# Tuning a minibinder against a mycobacterial thioredoxin

The binder covers a patch of thioredoxin, a small redox protein from Mycobacteriaceae, where a strand edge runs beside a helical stretch. Aliphatic and aromatic side chains line this surface, with charged groups around its rim. All structures here are computed, and every verdict on binding comes from prediction rather than measurement.

Target: MSTQDITAAKFNETITDNEIVLVDFWAEWCGPCKAFAPTFTASSDKHPDVVHAKVDTEAEPGLAQAAEIQAIPTLMAFKKGHMVFRHSGMLPAKELDNVIAKIKEFDVEAAIAADAGSEQS

Starting binder, 70 residues: SLALMRRFFYELLSDELQPVMDEAIRENGGRPTRKVAKKFLRRIKEEGINVSEEDYQFYKSELFYYFKEQ

Co-folded model of the target and the binder:
Amino acid sequence: MSTQDITAAKFNETITDNEIVLVDFWAEWCGPCKAFAPTFTASSDKHPDVVHAKVDTEAEPGLAQAAEIQAIPTLMAFKKGHMVFRHSGMLPAKELDNVIAKIKEFDVEAAIAADAGSEQS
Amino acid sequence: SLALMRRFFYELLSDELQPVMDEAIRENGGRPTRKVAKKFLRRIKEEGINVSEEDYQFYKSELFYYFKEQ
Repeated sequence: MSTQDITAAKFNETITDNEIVLVDFWAEWCGPCKAFAPTFTASSDKHPDVVHAKVDTEAEPGLAQAAEIQAIPTLMAFKKGHMVFRHSGMLPAKELDNVIAKIKEFDVEAAIAADAGSEQS
Repeated sequence: SLALMRRFFYELLSDELQPVMDEAIRENGGRPTRKVAKKFLRRIKEEGINVSEEDYQFYKSELFYYFKEQ
């Protein structure tokens, strides 16, 4: 398995230490979460350069609350430590693959500079 | 931030859908409110743009989250 189970203690370092991180928030009681798991695992095999992390919301209720998880599964995507994507519900394999491809192309630093109103002065 | 995620979401849209989003925002005075999401989804149906049911539901759920300012 190339997915990683992470705790609240490892969450921030995982996001900051890796260029692209996907996080699947799940729980054992959640049927749709279990249905999504094979898609997420297959993605981790296809994209070994992208960290595929899993957070058990029953084991990490404080992290789930801080992340404002209101429904599961929820997928979050981070690039260079910034959240760029969030989706609640199952995501089809084709769409997940497209999201990853677009994350790789996305210039996060330029986008942040544009939002901050960076001036050429 | 929501602005960063809106920029990324725009890049997920096809070449056909990006102008539909631009027009929905412009019609809403440039404000990224939930009315933008409603206008965008309505135009997809009205213009007969070929979007799978799967993609349509994806856009619907994401737009509510990202376009909730003001």

Binder helix 1 lies across target M83, V84 and F85 and extends over V99, K102, I103 and F106 toward D115. Binder helix 4 follows target F85, R86 and H87 and approaches L91 and E95. Each candidate mutates the working design, meaning the best binder so far, and is ranked against it.

## Candidate 1

The mutations are F8→A, L12→K and E62→Q. In helix 1, F8 nestles among target V84, F85, V99, K102, I103 and F106, while L12 touches F85, V99 and K102. In helix 4, E62 hydrogen-bonds to target H87.

The candidate ranks far worse, with no reliable bound structure. Removing a ring and putting a charge on a largely nonpolar patch could both be costly, but their effects cannot be separated.

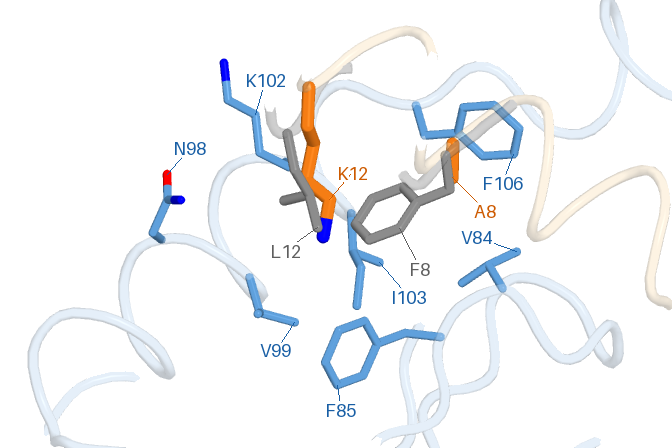
F8→A and L12→K near target F85, V99, K102 and F106, with old side chains gray, new ones orange and target residues blue. These views use one predicted model apiece and draw its polar contacts as dashes; the text counts only contacts that most of the models share.

## Candidate 2

M21→L changes a helix 2 residue that makes no consistent contact with the target.

It ranks better and becomes the working design. L21 also stays off the target. Elsewhere, E62 gains packing against target F85, Y65 gains a hydrogen bond to R86, and L4 loses I112. Leucine may subtly adjust how the binder's helices sit, though the contacts offer no direct explanation.

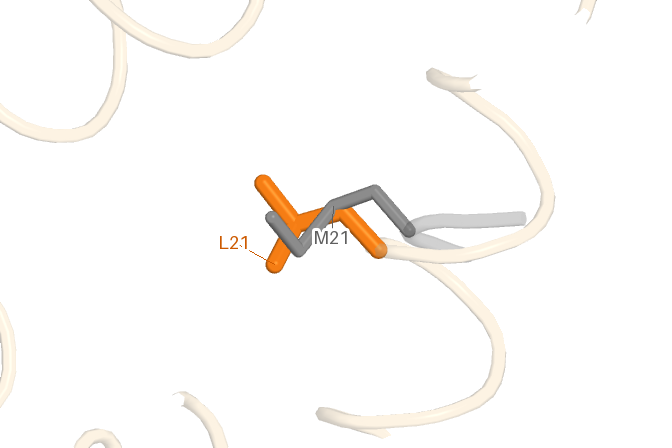
M21→L, with no target residue near enough to draw.

## Candidate 3

A3→V and F8→W alter helix 1, and F58→L alters helix 4. A3 grazes target D115, F8 fills the pocket between V84 and I103, and F58 rests on F85, H87, L91 and E95.

This combination ranks far worse, and its placement on the target is uncertain. Tryptophan may be too bulky for the pocket, while leucine may cover less surface than the ring it replaces.

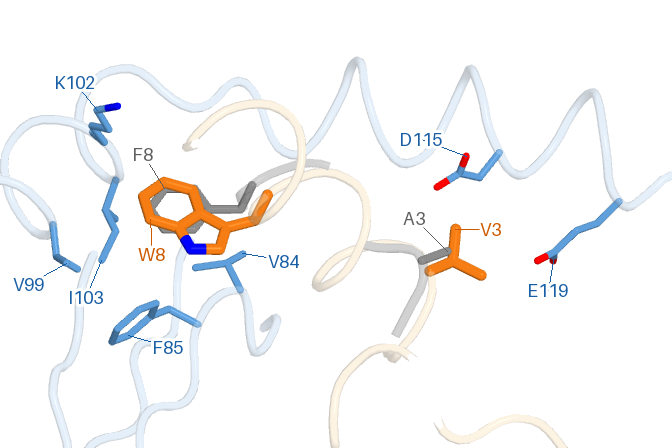
F8→W and A3→V beside target V84, F85, I103 and D115.

## Candidate 4

This candidate carries S1→A, D55→N and E62→D. The terminal S1 brushes target M83. In helix 4, D55 sits near the like-charged target E95, and E62 touches F85 and hydrogen-bonds to H87.

The result ranks worse. A1 still brushes M83, N55 only skims E95, and D62 keeps its bond to H87 but misses F85. F58 also loses E95, and Y65 its hydrogen bond to R86. The lost contacts plausibly outweigh any relief from charge repulsion.

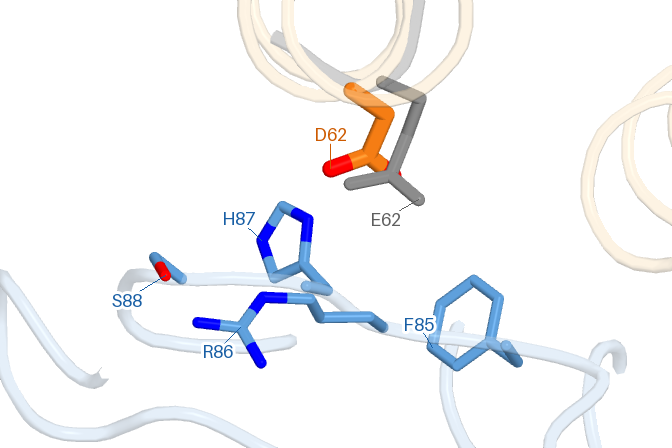
E62→D beside target F85, R86, H87 and S88.

## Candidate 5

S1→I, R7→W and L12→V all fall in or just before helix 1. S1 lightly touches target M83, R7 lies across F106 and A111 and forms a salt bridge with D115, and L12 meets F85, V99 and K102.

Together they rank far worse, leaving no dependable model of the complex. Tryptophan cannot form the salt bridge, and valine is shorter and less suited to helices than leucine. Either could contribute.

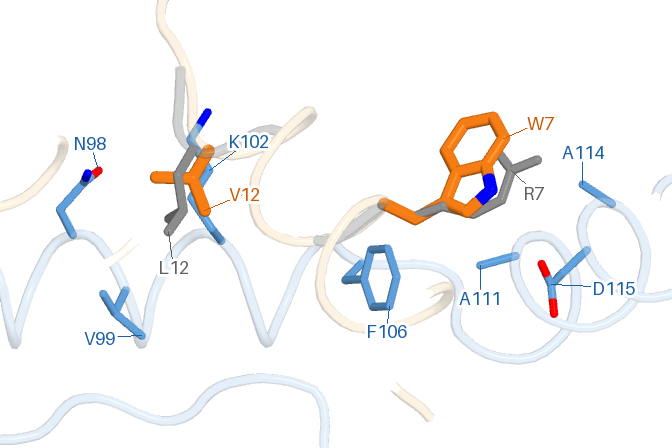
R7→W and L12→V near target V99, K102, F106 and D115.

## Candidate 6

Here the mutations are L4→A, F8→M and E62→Y. L4 touches target H82, V84 and F106, next to the pocket that holds F8. E62 lies against target F85 and H87.

The ranking is far worse, and the binder finds no convincing position. Trimming L4 while exchanging a rigid ring for flexible methionine probably weakens helix 1's nonpolar face. The role of Y62 is unknown.

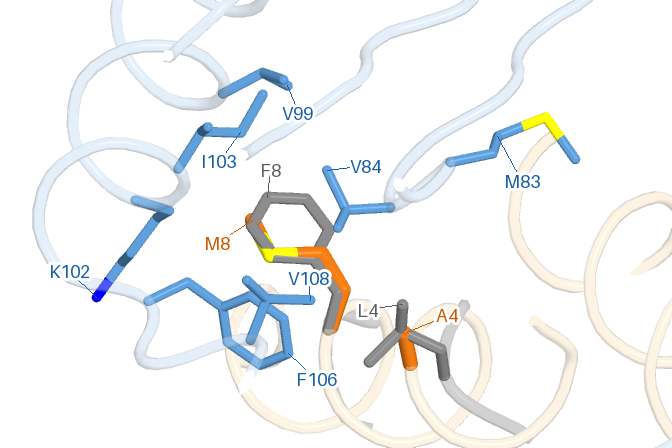
F8→M and L4→A among target M83, V84, I103 and F106.

## Candidate 7

F8→Y, E11→Y and L12→V reshape the target-facing side of helix 1. F8 and E11 both touch target F106, and F8 and L12 share F85, V99 and K102.

This set ranks far worse, with no trustworthy arrangement to inspect. Tyrosine at position 8 keeps the ring but may bury a hydroxyl without a partner. The other two mutations could matter as well.

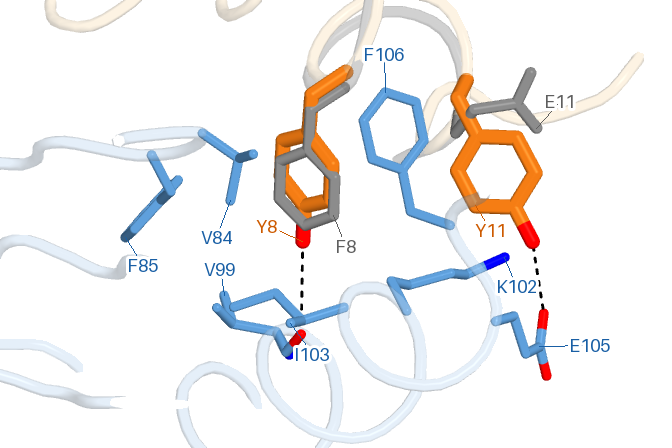
F8→Y and E11→Y near target V84, K102, I103 and F106.

## Candidate 8

F8→T is made alone, replacing the ring that spans target V84, F85, V99, K102, I103 and F106.

It ranks far worse, and the prediction no longer settles on a bound structure. This time the loss belongs to position 8. Small, polar and beta-branched, threonine probably leaves the pocket unfilled. A need for a close nonpolar fit would also suit the earlier results here.

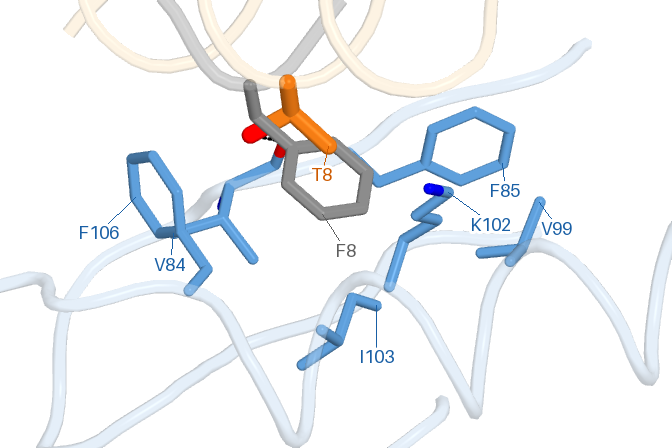
F8→T surrounded by target V84, F85, V99, K102, I103 and F106.

## Candidate 9

Y65→R replaces a helix 4 tyrosine that leans on target R86 and hydrogen-bonds to it.

The mutation ranks worse. R65 still lies against R86, but the hydrogen bond gives way to two nearby positive charges. F58 also loses target E95, and E62 loses its packing on F85 and H87. In this setting arginine gains no polar partner, which may leave the repulsion uncompensated.

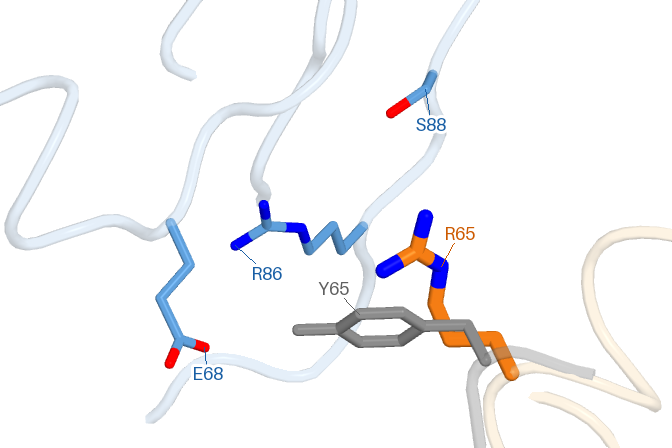
Y65→R near target E68, R86 and S88.

## Candidate 10

Helix 1 receives A3→V, M5→A and F8→I. A3 skims target D115, M5 lies along strand residues M83, V84 and F85, and F8 occupies the adjoining pocket.

The candidate ranks far worse and cannot be placed with confidence. Isoleucine is nonpolar but may not fill the space of a flat ring, and alanine at position 5 likely gives up strand coverage.

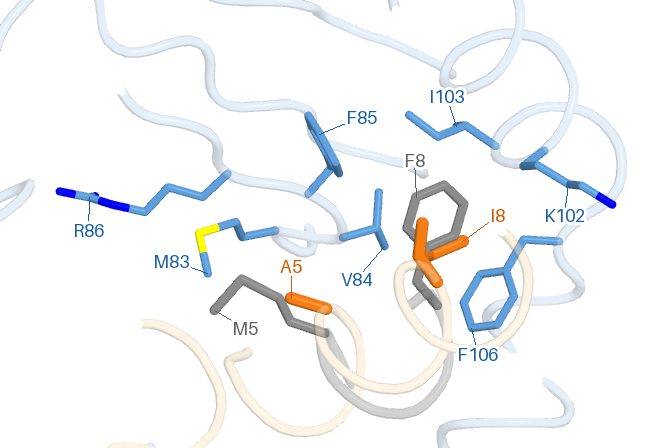
F8→I and M5→A near target M83, V84, F85 and I103.

## Candidate 11

R7→T is combined with Y65→W and Y66→H. R7 touches target F106 and A111 and pairs with D115. In helix 4, Y65 hydrogen-bonds to target R86, and Y66 to that residue's backbone.

These mutations rank far worse. T7 reaches only F106, W65 rests on R86 without a hydrogen bond, and H66 has no lasting contact. Losing polar anchors on both helices is the likely cause.

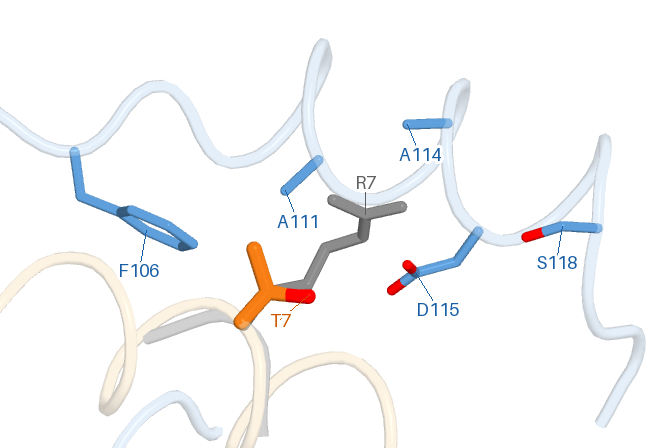
R7→T near target F106, A111 and D115.

## Candidate 12

E62→L, L63→A and F64→L change consecutive residues of helix 4. E62 lies against target F85 and H87 and hydrogen-bonds to the histidine, while L63 and F64 have no regular target contact.

The trio ranks better and is carried forward as the working design. L62 packs against both rings, and binder S61 now supplies a hydrogen bond to H87. A63 and L64 remain off the interface. Leucine may suit this aromatic surface better than a carboxylate, although no mutation can be credited alone.

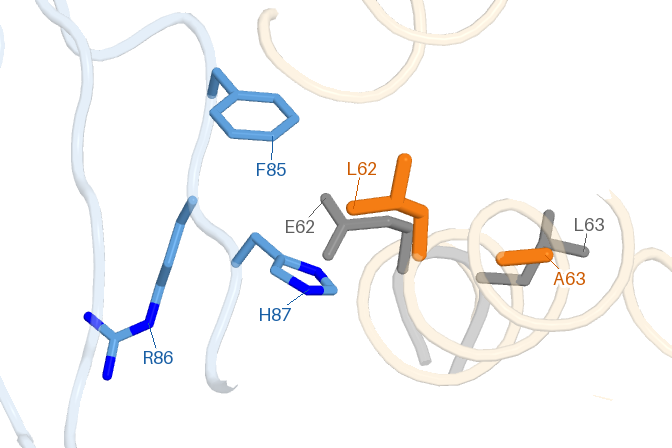
E62→L and L63→A near target F85, R86 and H87.

## Candidate 13

The mutations are L12→N, D55→Y and F58→K. L12 covers target F85, V99 and K102, D55 sits near E95, and F58 spreads across F85, H87, L91 and E95.

This one ranks far worse. Y55 packs against E95 and K58 forms a salt bridge with it, but the other contacts of position 58 vanish, and N12 keeps only K102. Helix 1 also shifts: L4 trades V84 for A111, R7 loses packing on D115, and F8 loses V99. The new charge pair apparently cannot repay the lost nonpolar coverage.

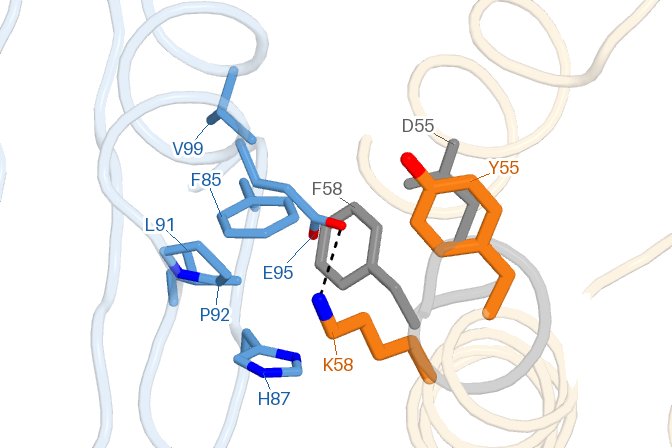
F58→K and D55→Y near target F85, H87, L91 and E95.

## Candidate 14

R7→E, L12→T and Y65→F come together. R7 runs along target F106, A111 and A114 to its salt bridge with D115. L12 touches F85, V99 and K102, and Y65 hydrogen-bonds to R86.

They rank far worse. E7 retains only F106, T12 only K102, and F65 touches R86 but lacks the hydroxyl for bonding. Each mutation removes an interaction, and glutamate may also be repelled by D115, so the cost is probably shared.

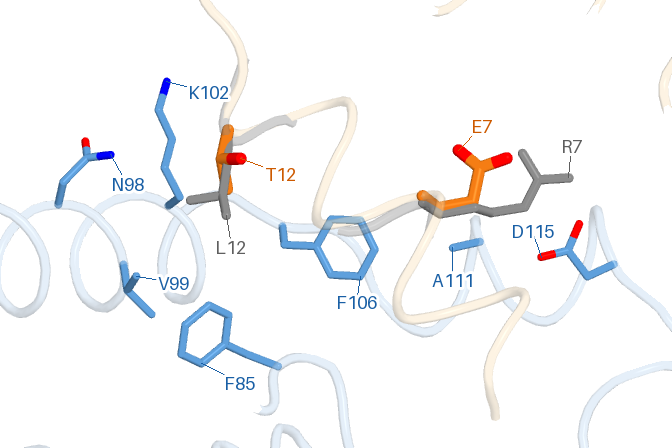
R7→E and L12→T near target V99, K102, F106 and D115.

## Candidate 15

S61→Q and Y65→R sit in helix 4, and K68→V in the loop after it. S61 hydrogen-bonds to target H87, Y65 packs against and bonds to R86, and K68 makes no persistent contact.

The combination ranks better and takes over as the working design. Q61 keeps the bond to H87, packs against H87 and S88, and hydrogen-bonds to the S88 backbone. R65 lies against the like-charged R86, as in candidate 9, but now also bonds to S88. V68 stays off the target. Glutamine's longer reach and the added bonds may offset the repulsion, so arginine's value here seems to depend on its neighbors.

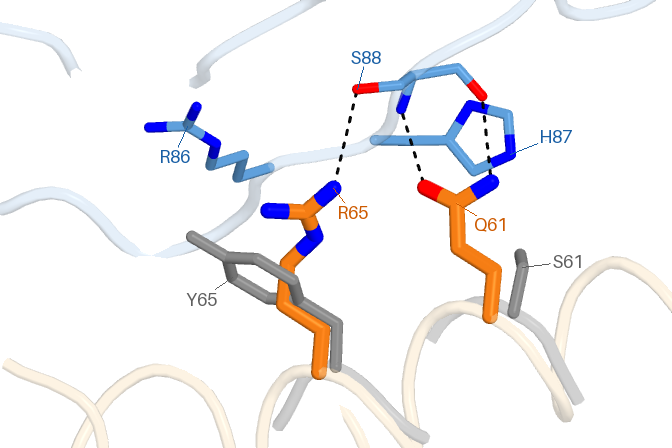
S61→Q and Y65→R along target R86, H87 and S88.

## Candidate 16

F8→V, F58→H and Y66→G each replace an aromatic residue. F8 sits in its pocket beside target F85, F58 touches F85, H87, L91 and E95, and Y66 hydrogen-bonds to the R86 backbone.

The outcome ranks far worse, with no credible bound model. Valine probably underfills the pocket, histidine is more polar than phenylalanine, and glycine has no side chain to bond with.

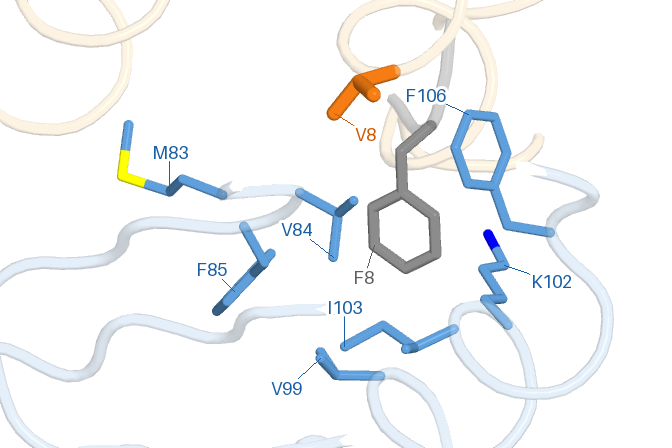
F8→V among target V84, F85, V99, I103 and F106.

## Candidate 17

This candidate introduces R7→M, F8→W and F58→Y. R7 pairs with target D115 and touches F106 and A111, while F8 and F58 both meet target F85 from their separate helices.

It ranks far worse, and where it sits is unresolved. Both aromatic positions keep rings, so aromatic character may be insufficient without the matching shape. The missing charge at position 7 could also be responsible.

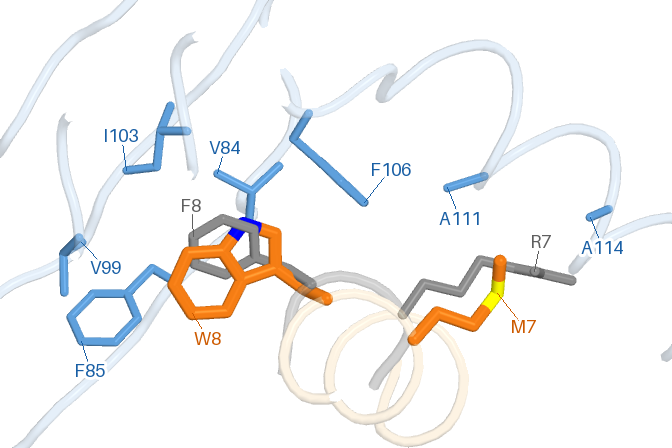
F8→W and R7→M near target V84, I103, F106 and A111.

## Candidate 18

The mutations are R7→Y, L12→F and Q61→V. R7 forms its salt bridge with target D115, L12 touches F85, V99 and K102, and Q61 hydrogen-bonds to H87 and the S88 backbone.

The set ranks far worse. Y7 covers F106, A111, A114 and D115 without a salt bridge, F12 exchanges F85 for N98, and V61 hardly reaches H87. Binder L4 also loses F106, and E54 moves near the like-charged target E95. Added bulk seems a poor substitute for the lost polar bonds.

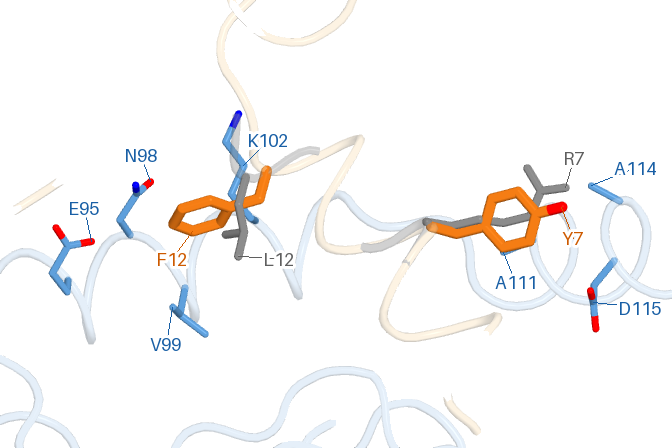
R7→Y and L12→F near target N98, V99, K102 and D115.

## The resulting design

Candidate 15 is the best overall. It carries M21→L, S61→Q, E62→L, L63→A, F64→L, Y65→R and K68→V, ranks far better than the start, and has a confidently predicted interface.

Final binder: SLALMRRFFYELLSDELQPVLDEAIRENGGRPTRKVAKKFLRRIKEEGINVSEEDYQFYKQLALRYFVEQ

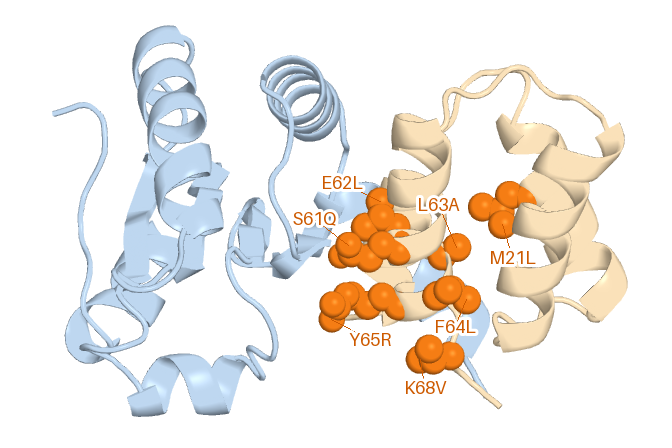
The whole final complex, with the target pale blue, the binder pale orange and side chains that differ from the start as orange spheres.

## What this target wants

On helix 1, the predictions favor phenylalanine at position 8, filling the pocket of target V84, F85, V99, K102, I103 and F106. Every candidate that replaces it ranks far worse, though only threonine is tested alone. Nonpolar L4, M5 and L12 surround it, and the long, positive R7 reaches target D115. Evidence for these neighbors comes only from combined mutations.

On helix 4, they favor nonpolar F58 and L62 against target F85 and H87, with hydrogen bonds along the strand from Q61 to H87 and S88 and from Y66 to the R86 backbone. Position 65 appears to need a hydrogen-bonding partner: tyrosine finds R86, while arginine features in a better design only where it also reaches S88.

The predictions argue against resizing F8, placing short or polar residues at position 12, removing the charge at position 7, or giving up the packing of F58 for a salt bridge to target E95. They leave most room for change at positions 61 to 65 and at sites that do not touch the target, such as position 21.